# Reading a Predicted Interface: Substitutions in a Minibinder Against RsfS

The target is ribosomal silencing factor RsfS from Actinomycetota, possibly a single domain of it.

Target sequence: MSATPRATELVRTAAQAAHDKLATDLLAFDVSEQLVITDAFLLCSASNERQVRSVVDEIEDKLREVGAKPVRREGERDGRWVLIDYQDIVVHVQHTEERQFYALERLWRDCPTIDLDLT

Starting binder, the first working design: GREEIAEARREVEEALEEFNRLAREWKAMTDEEDAKEGYDVAWRGLLRLFAANARLVELEEAAQ

Computed backbone of the complex, before any changes:
């Protein structure tokens, strides 16, 4: 089983939005064989809390344009990370310190990556 | 040491299995109020998986 065309479309749209707001370390994993609830996981890094918010806002705007609405947002009070469930994908935008602490790419190391086609 | 890392790895594997079990239970729910609760439970399981992974990473970094 692999990520659906819809999940691939959403994760690439979200990744381009993050890239346009200068997020770094953009990685997407096809988690469809390991997770029941979603097909793809996007990791994004931002250098400060303001940039975390800017990246999240742009992702939400661009995903809305292609018909995707969040099911749930989760984030700490000071805005150092945001986790967003879109069903077909999950997006995680983290301050670089949180990115290093959770190191989620290690959790998904055996999953295929999804080419992001950033411009 | 090696024993702590092996245990932490098993904890990550168990947390992943538990998360998927919770997610399957949620997907099987037909009652709206049950499904809201089931989703919350599954989501917290995902956060526990992330925490277990962070502990494994911490132990692996300390062993370098």
């Amino acid at each position: 089983m692999s990520a659906t065309p819809r999940a691939t479309e959403l994760v690439r749209t979200a990744a381009q939005a993050a890239h346009d707001k200068l997020a770094t370390d953009l990685l997407a994993f096809d988690v469809s064989e390991q997770l029941v609830i979603t097909d793809a996981f996007l990791l994004c890094s931002a250098s400060n809390e303001r940039q975390v918010r800017s990246v999240v806002d742009e992702i939400e705007d661009k995903l809305r344009e292609v018909g995707a609405k969040p099911v749930r947002r989760e984030g700490e009070r000071d805005g150092r990370w945001v986790l967003i469930d879109y069903q077909d994908i999950v997006v995680h935008v983290q301050h670089t310190e949180e990115r290093q602490f959770y190191a989620l790419e290690r959790l998904w190391r055996d999953c295929p990556t999804i080419d992001l086609d950033l411009t | 040491g090696r024993e702590e890392i092996a245990e932490a790895r098993r904890e990550v594997e168990e947390a992943l299995e538990e998360f998927n079990r919770l997610a399957r239970e949620w997907k099987a729910m037909t009652d709206e109020e049950d499904a809201k609760e089931g989703y919350d439970v599954a989501w917290r399981g995902l956060l526990r998986l992330f925490a277990a992974n962070a502990r494994l990473v911490e132990l692996e970094e300390a062993a370098q």

Every structure and every verdict on binding here is a computed estimate of interface quality, with no laboratory test behind it.

## N20V/K27L

Q: Asn20 and Lys27 both lie in the binder's helix 1. What happens when the first becomes valine and the second leucine?

A: The candidate is predicted to bind far worse, so the working design stays as it is. In that design, the side chains of Asn20 and Lys27 hydrogen-bond to the target's backbone, Asn20 at Gln34 and Val36, Lys27 at Val36. The candidate has no reliably modelled pose, so its contacts cannot be compared. A likely reason is that valine and leucine side chains cannot form hydrogen bonds. The pair does not show which loss matters more.

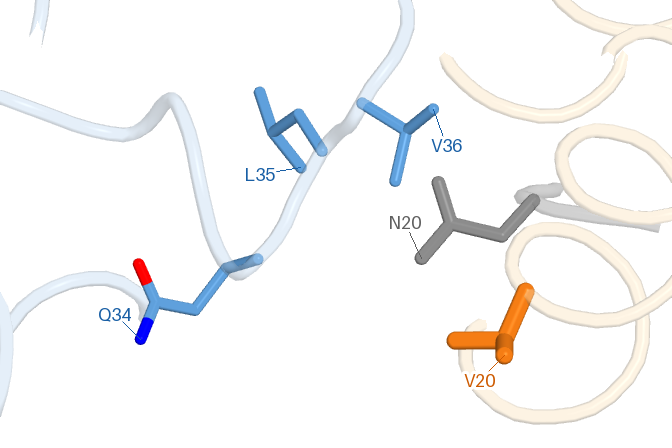
Close-up of N20V near target residues Gln34, Leu35 and Val36, with the old side chain in gray, the new one in orange and the target in blue. These views use one predicted model apiece and draw its polar contacts as dashes; the text counts only contacts that most of the models share.

## L49A/F50L

Q: Two neighbors in helix 2 are trimmed together, Leu49 to alanine and Phe50 to leucine. How does the candidate compare?

A: It is predicted to bind about as well as the working design, which is kept. Leu49 touches the target's Leu107, and Ala49 touches nothing steadily. Phe50 sits among the target's Phe41, Leu83, His92, Tyr102, Leu104 and Leu107, while Leu50 keeps only Leu104. Elsewhere, the binder's Ala23 and Tyr39 reach the target's Ile37, and Tyr39 trades Arg72 for Gln87. These new contacts may offset the smaller side chains.

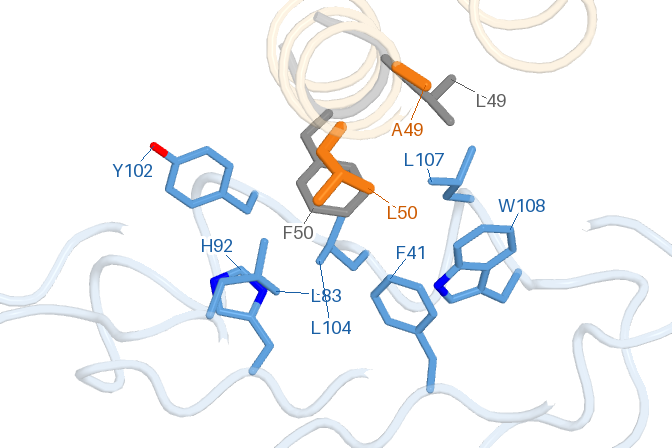
Close-up of F50L and L49A, with target residues Phe41, Leu83, His92, Tyr102, Leu104 and Leu107 among those drawn.

## N20H/K27F

Q: Helix 1 changes at the same two positions as before, now with aromatic rings: Asn20 to histidine, Lys27 to phenylalanine. Does the candidate gain?

A: No, it is predicted to bind worse, and the working design remains. His20 still hydrogen-bonds to the backbone of the target's Gln34 but loses Val36. Phe27 rests against Val36 without the hydrogen bond that Lys27 makes there. The binder's Ala23 and Arg24 also lose Val36, though Trp26 gains it. The likeliest reason is the loss of hydrogen bonds, shared between two substitutions that cannot be separated.

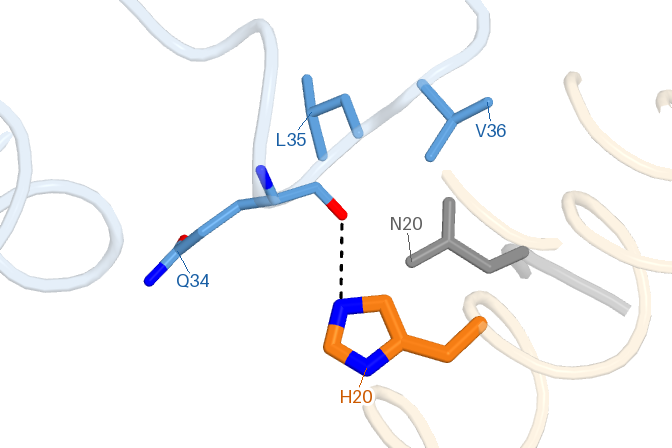
Close-up of N20H beside target residues Gln34, Leu35 and Val36.

## N20F

Q: Here Asn20 changes alone, to phenylalanine. What does the larger, nonpolar side chain do?

A: This candidate is predicted to bind worse, so Asn20 stays in the working design. Phe20 leans on the target's Gln34 but makes neither of asparagine's hydrogen bonds to the backbone of Gln34 and Val36. The binder's Ala23 and Arg24 lose contact with Val36, and Lys27 loses its hydrogen bond there. New contacts from Tyr39, Trp43 and Leu46 do not make up the difference. As a single substitution, it suggests that this spot needs a polar side chain.

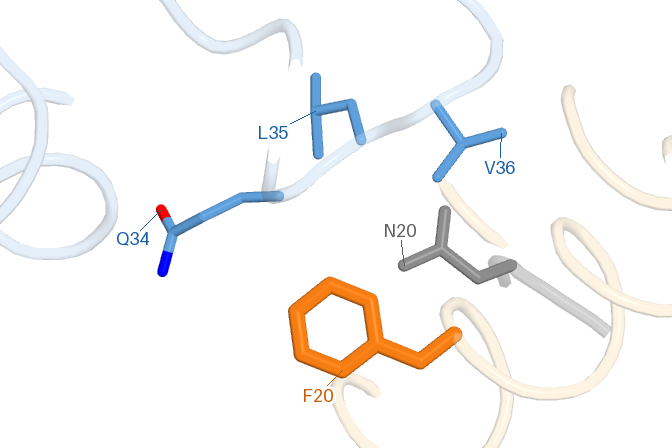
Close-up of N20F beside target residues Gln34, Leu35 and Val36.

## F19Y/R24Y

Q: Two tyrosines enter helix 1, replacing Phe19 and Arg24. Where does that leave the candidate?

A: It is predicted to bind better and becomes the working design. Tyr19 keeps the target's Leu35 but gives up Ile37. Tyr24 lies against Val36, as Arg24 did. Around them, the binder's Ala23 and Tyr39 now reach Ile37, while Lys27 loses its hydrogen bond to Val36. One possible reason is that tyrosine's aromatic ring suits nonpolar Val36 better than a charged arginine does, but the two substitutions arrive together and neither can claim the gain.

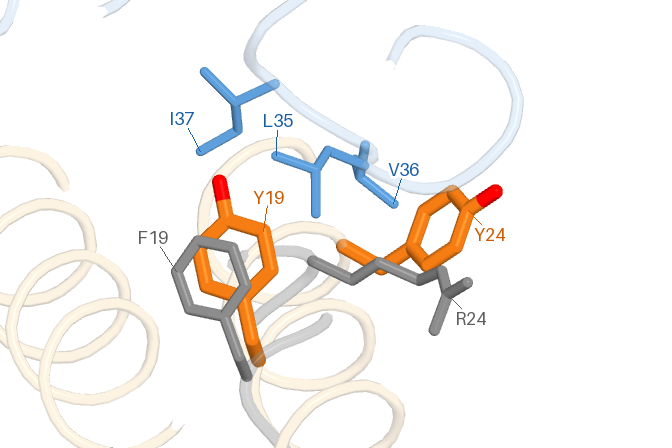
Close-up of F19Y and R24Y near target residues Leu35, Val36 and Ile37.

## Y19F/F50V

Q: Tyr19 returns to phenylalanine while Phe50, in helix 2, shrinks to valine. What is the result?

A: The candidate is predicted to bind far worse and is set aside. Phe19 regains the target's Ile37 beside Leu35. At position 50, phenylalanine touches Phe41, Leu83, Leu104, Leu107 and Trp108, whereas valine has only faint contact with Gln100 and Leu104. Asn20 also loses its hold on Val36. Valine is probably too small to fill this nonpolar pocket, and Phe19 was already present in the starting design, which makes position 50 the likelier culprit, though not a proven one.

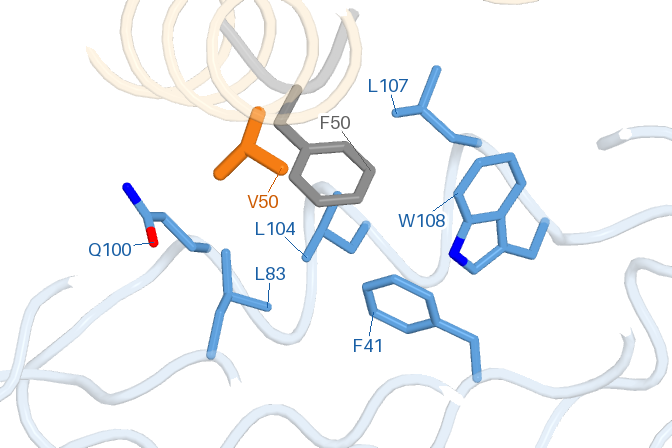
Close-up of F50V, with target residues Phe41, Leu83, Gln100, Leu104, Leu107 and Trp108.

## N20E/E61A

Q: One acid is added and another removed: Asn20 becomes glutamate in helix 1, and Glu61 becomes alanine in helix 2. How does this fare?

A: It is predicted to bind worse, leaving the working design unchanged. Glu20 only grazes the target's Gln34 and makes none of asparagine's hydrogen bonds. Ala61 has no steady contact, so the salt bridge from Glu61 to the target's Arg106 is gone. Tyr19 gains a hydrogen bond to the backbone of Leu35, evidently not enough to compensate. Both lost polar interactions may contribute, and the pair does not divide the blame.

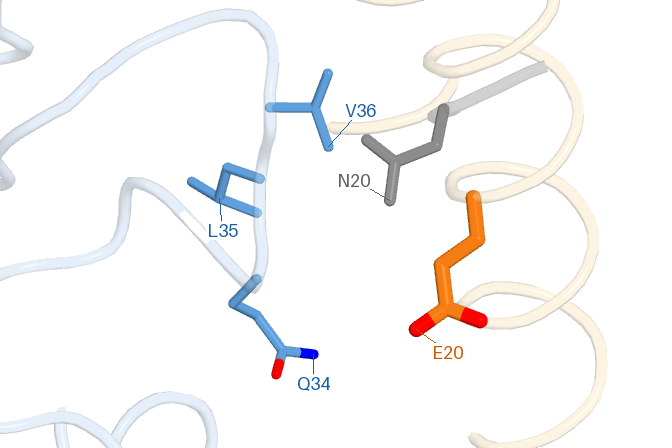
Close-up of N20E beside target residues Gln34, Leu35 and Val36.

## E61D

Q: Glu61 is shortened to aspartate, with the negative charge kept. Does the length matter?

A: Apparently not much: the candidate is predicted to bind about as well, and the working design keeps Glu61. Asp61 still forms the salt bridge with the target's Arg106. The shared negative charge, opposite to that of arginine, is the probable reason for the match.

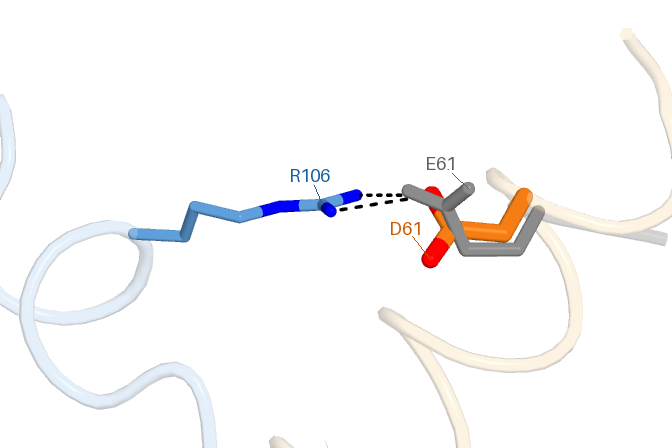
Close-up of E61D with target residue Arg106.

## A54F

Q: In helix 2, the small Ala54 gives way to phenylalanine, with nothing else altered. What follows?

A: The candidate is predicted to bind better and is carried forward as the working design. Ala54 touches the target's Phe101 and Tyr102, while Phe54 lies against Arg99 and Gln100. Nearby, the binder's Glu61 adds a salt bridge with Arg99, though Asn53 loses a hydrogen bond to the backbone of Tyr102. The larger aromatic surface probably helps, and because this substitution is made alone, the gain belongs to it.

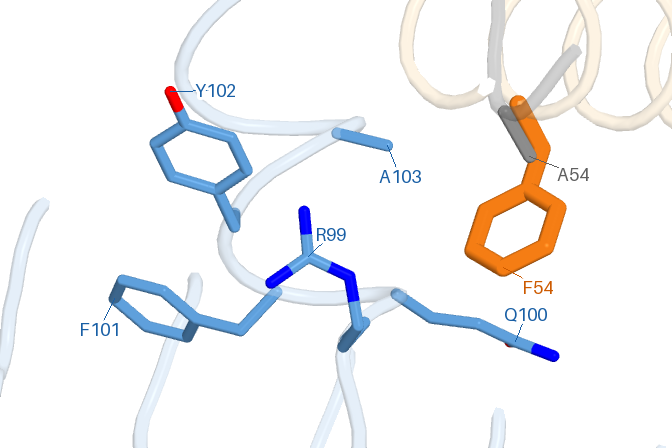
Close-up of A54F, with target residues Arg99, Gln100, Phe101, Tyr102 and Ala103.

## Y19V/F50L

Q: Both substitutions reduce size: Tyr19 to valine in helix 1 and Phe50 to leucine in helix 2. Is anything lost in the prediction?

A: On balance, no. The candidate is predicted to bind better and becomes the working design. Val19 only lightly meets the target's Leu35 and Ile37. Leu50 keeps Phe41 and Leu104 but gives up Leu83, Leu107 and Trp108. Meanwhile the binder's Lys27 recovers its hydrogen bond to the backbone of Val36, and Ala42 and Trp43 reach Ile37. Smaller side chains may let the helices settle closer, but the share of each substitution is unknown.

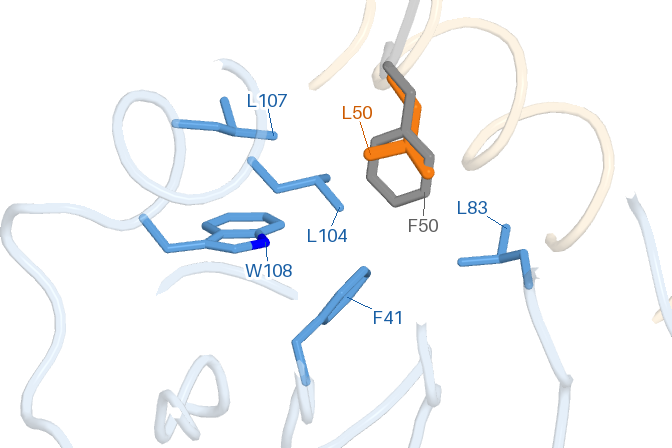
Close-up of F50L, with target residues Phe41, Leu83, Leu104, Leu107 and Trp108.

## A23L/K27R

Q: Ala23 grows to leucine while Lys27 becomes arginine, which keeps the positive charge. What does the prediction say?

A: It says far worse binding, so the working design stands. The direct contacts hardly explain this: Leu23 still touches the target's Val36 and Ile37, and Arg27 still hydrogen-bonds to the backbone of Val36. The losses are around them, where Tyr24 leaves Val36, Tyr39 leaves Gln87 and Ala42 leaves Ile37. Leucine's extra bulk may disturb the fit, but the pair leaves that unproven.

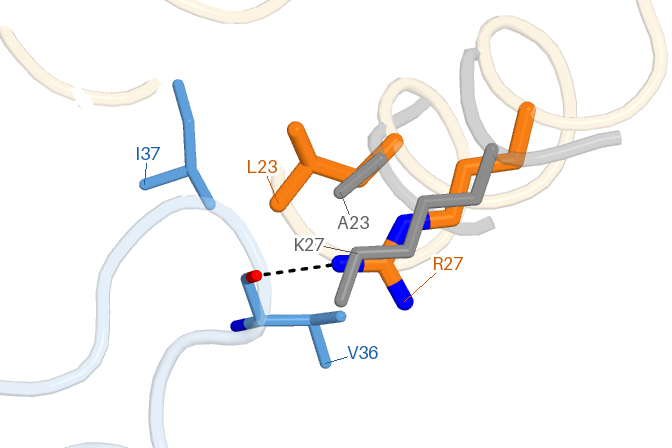
Close-up of A23L and K27R with target residues Val36 and Ile37.

## F54Y

Q: Phe54 gains a hydroxyl group by becoming tyrosine. Does it change the picture?

A: Hardly: predicted binding is about the same, and Phe54 is retained. Tyr54 still lies against the target's Arg99 and Gln100, though it loses Ala103. The aromatic ring common to both side chains probably accounts for the similar result.

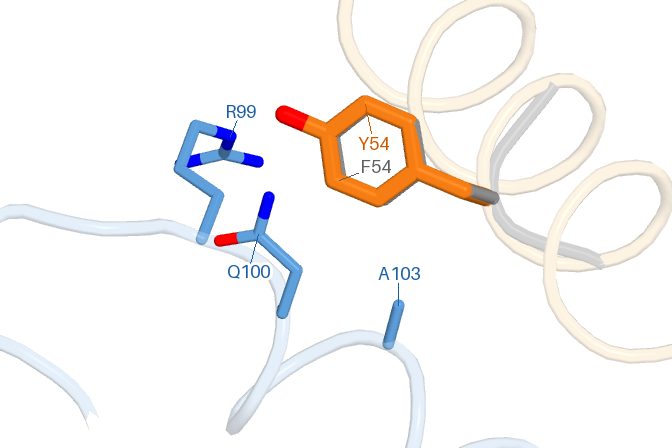
Close-up of F54Y with target residues Arg99, Gln100 and Ala103.

## A23M/E60F

Q: Methionine replaces Ala23 in helix 1, and phenylalanine replaces Glu60 in helix 2. How does the candidate rank?

A: It is predicted to bind far worse, and the working design is kept. Met23 still meets the target's Val36 and Ile37. Phe60 has no steady contact, so Glu60's salt bridge with Arg106 disappears, and an uncharged ring cannot replace it. Lys27 also loses its hydrogen bond to Val36. The lost charge pairing is a plausible cause, as is the bulk at position 23, and the two cannot be told apart.

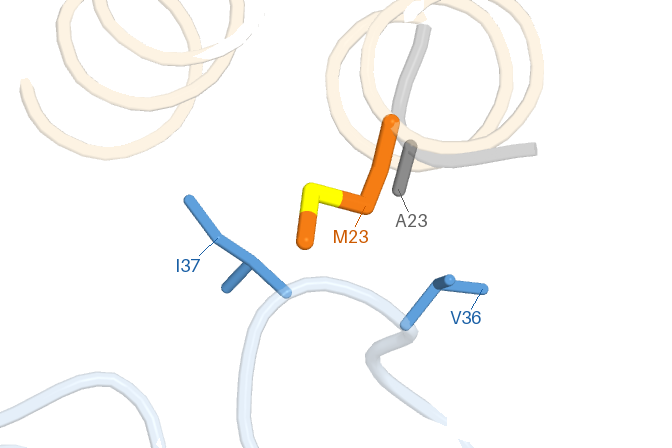
Close-up of A23M with target residues Val36 and Ile37.

## A23I/L46Y

Q: Ala23 becomes isoleucine, and Leu46, in helix 2, becomes tyrosine. Can the interface take both?

A: The prediction is far worse binding, so neither is adopted. Before the change, Ala23 touches the target's Val36 and Ile37, and Leu46 touches Leu35 and Phe41. The candidate yields no trustworthy pose, so no new contacts can be read. Both side chains are larger than those they replace, and crowding is a reasonable guess, no more.

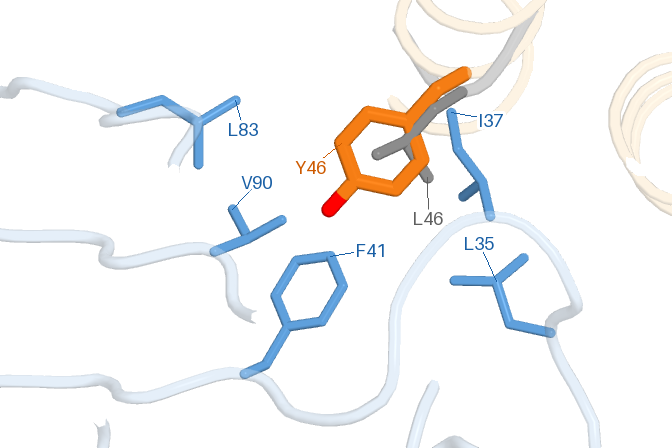
Close-up of L46Y, the variant laid onto the earlier design's pose, with target residues Leu35, Ile37, Phe41, Leu83 and Val90.

## Y24D/E60Q

Q: Tyr24 becomes aspartate, and Glu60 becomes glutamine, losing its charge. What is the effect?

A: The candidate is predicted to bind about equally well, and the working design does not change. Asp24 still touches the target's Val36. Gln60 replaces the salt bridge to Arg106 with a hydrogen bond. Keeping a polar partner for Arg106 may be why so little shifts, although opposing effects from the two substitutions could also cancel.

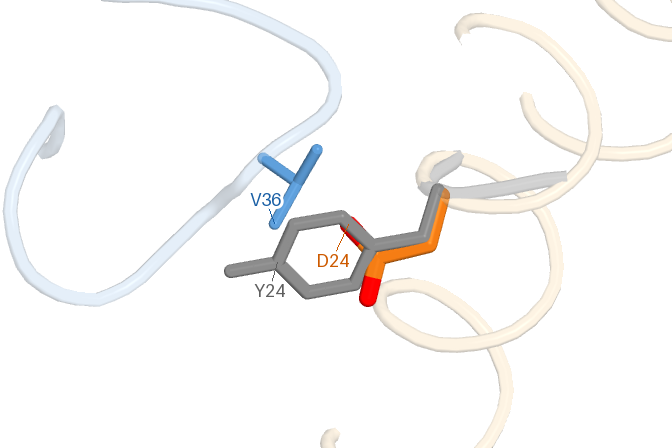
Close-up of Y24D with target residue Val36.

## W26M/N53E

Q: Trp26 is replaced by methionine in helix 1, and Asn53 by glutamate in helix 2. Does the new acid pay its way?

A: Not in this pairing: the candidate is predicted to bind worse, and the working design holds. Glu53 does form a salt bridge with the target's Arg106 and still touches Ala103 and Leu107, but asparagine's hydrogen bond to the backbone of Ala103 is lost. Met26 has no steady contact, where Trp26 meets Ile37 and Gln87. Losing the large aromatic surface may outweigh the added charge pair, though the substitutions are not tested apart.

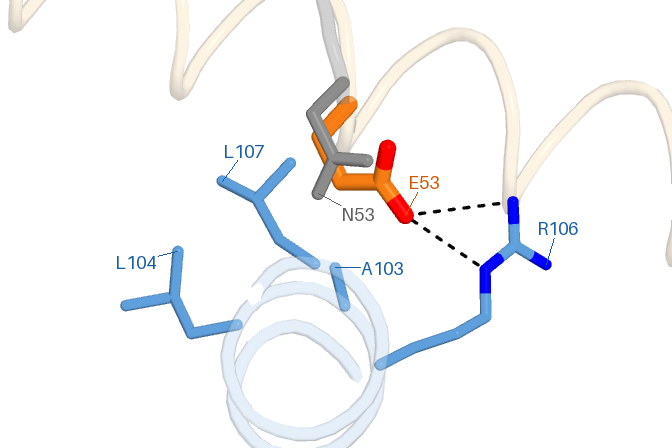
Close-up of N53E with target residues Ala103, Leu104, Arg106 and Leu107.

## A42L

Q: Ala42, in helix 2, touches the target's Ile37. What if it becomes the larger leucine?

A: The candidate is predicted to bind worse, so Ala42 remains. Leu42 still meets Ile37, and the binder's Leu16 and Leu46 gain contacts with Leu35 and Ile37. Against that, Ala23 loses Ile37, Trp26 loses Gln87, and Lys27 loses its hydrogen bond to Val36. The added bulk probably shifts its neighbors, and here the single substitution carries the whole effect.

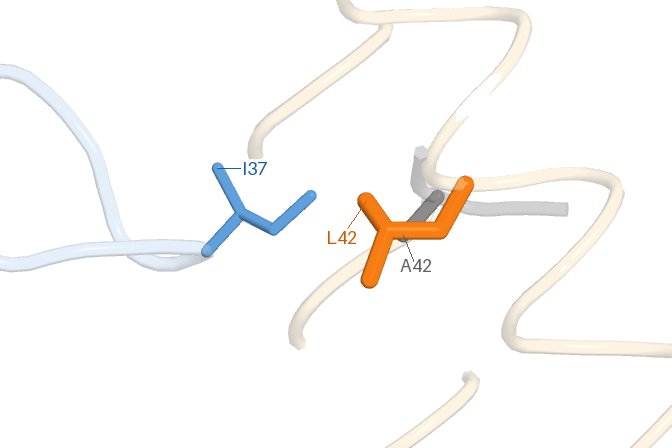
Close-up of A42L with target residue Ile37.

## E37R/A52L

Q: Glu37 becomes arginine and Ala52 becomes leucine, both in helix 2. Neither original residue touches the target steadily. Does the swap matter?

A: Predicted binding is about the same, and the working design is unchanged. Arg37 and Leu52 make no steady contact either. The one recorded loss is between the binder's Leu50 and the target's Phe41. Distance from the target is the simplest explanation for the small effect.

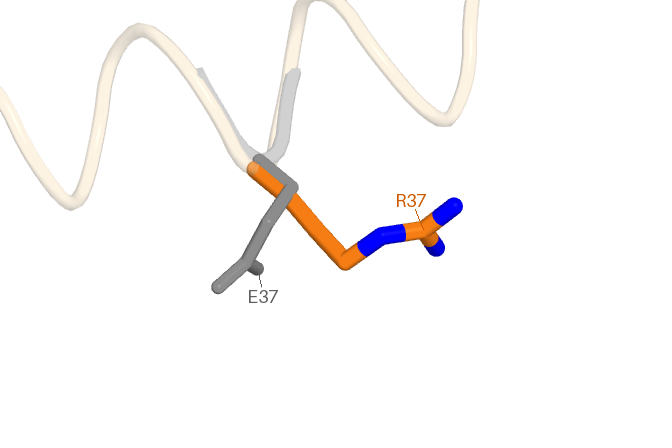
Close-up of E37R, where no target residue is close enough to be drawn.

## The final design

The last working design is the overall best, and it is predicted to bind far better than the starting binder. It differs by F19V/R24Y/F50L/A54F.

Final binder sequence: GREEIAEARREVEEALEEVNRLAYEWKAMTDEEDAKEGYDVAWRGLLRLLAANFRLVELEEAAQ

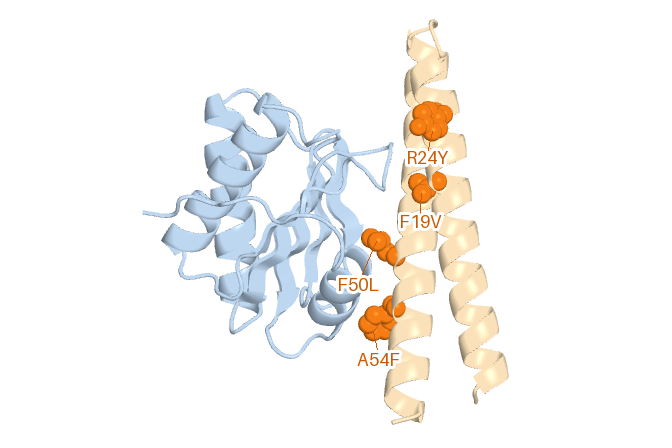
The whole final complex, with the target in pale blue, the binder in pale orange, and the side chains that differ from the start shown as orange spheres.

## What this target wants from a binder

The predictions favor a helix 1 that meets the target's loop at Gln34 to Ile37 with small and polar side chains. Position 20 is the clearest case: asparagine hydrogen-bonds to the loop's backbone, and valine, histidine, phenylalanine and glutamate all rank lower, phenylalanine even on its own. Lysine at 27 makes a similar bond, but its replacements were tried only in pairs.

Alanine is favored where the helices run close to Ile37. Leucine at 42 is worse by itself. Leucine, methionine and isoleucine at 23 each appear in a far weaker candidate, always with a partner. Trp26 offers broad aromatic contact, and its loss coincides with a decline. Positions 19 and 24 look more forgiving.

In helix 2, position 50 calls for a nonpolar side chain that reaches Phe41 and Leu104. Leucine serves, while valine appears in a much weaker pair. Position 54 favors an aromatic ring against Arg99 and Gln100, either phenylalanine or tyrosine.

Near the end of helix 2, the target's Arg99 and Arg106 favor acidic partners. Aspartate matches glutamate at 61, and glutamine seems tolerable at 60, whereas uncharged side chains that cannot hydrogen-bond appear in weaker pairs at both. Tyr39, Asp40 and Trp43 also make many modelled contacts, but no substitution tests them.

The things to avoid, then, are bulk at the tight alanines, nonpolar replacements for Asn20, and the loss of partners for the target's arginines.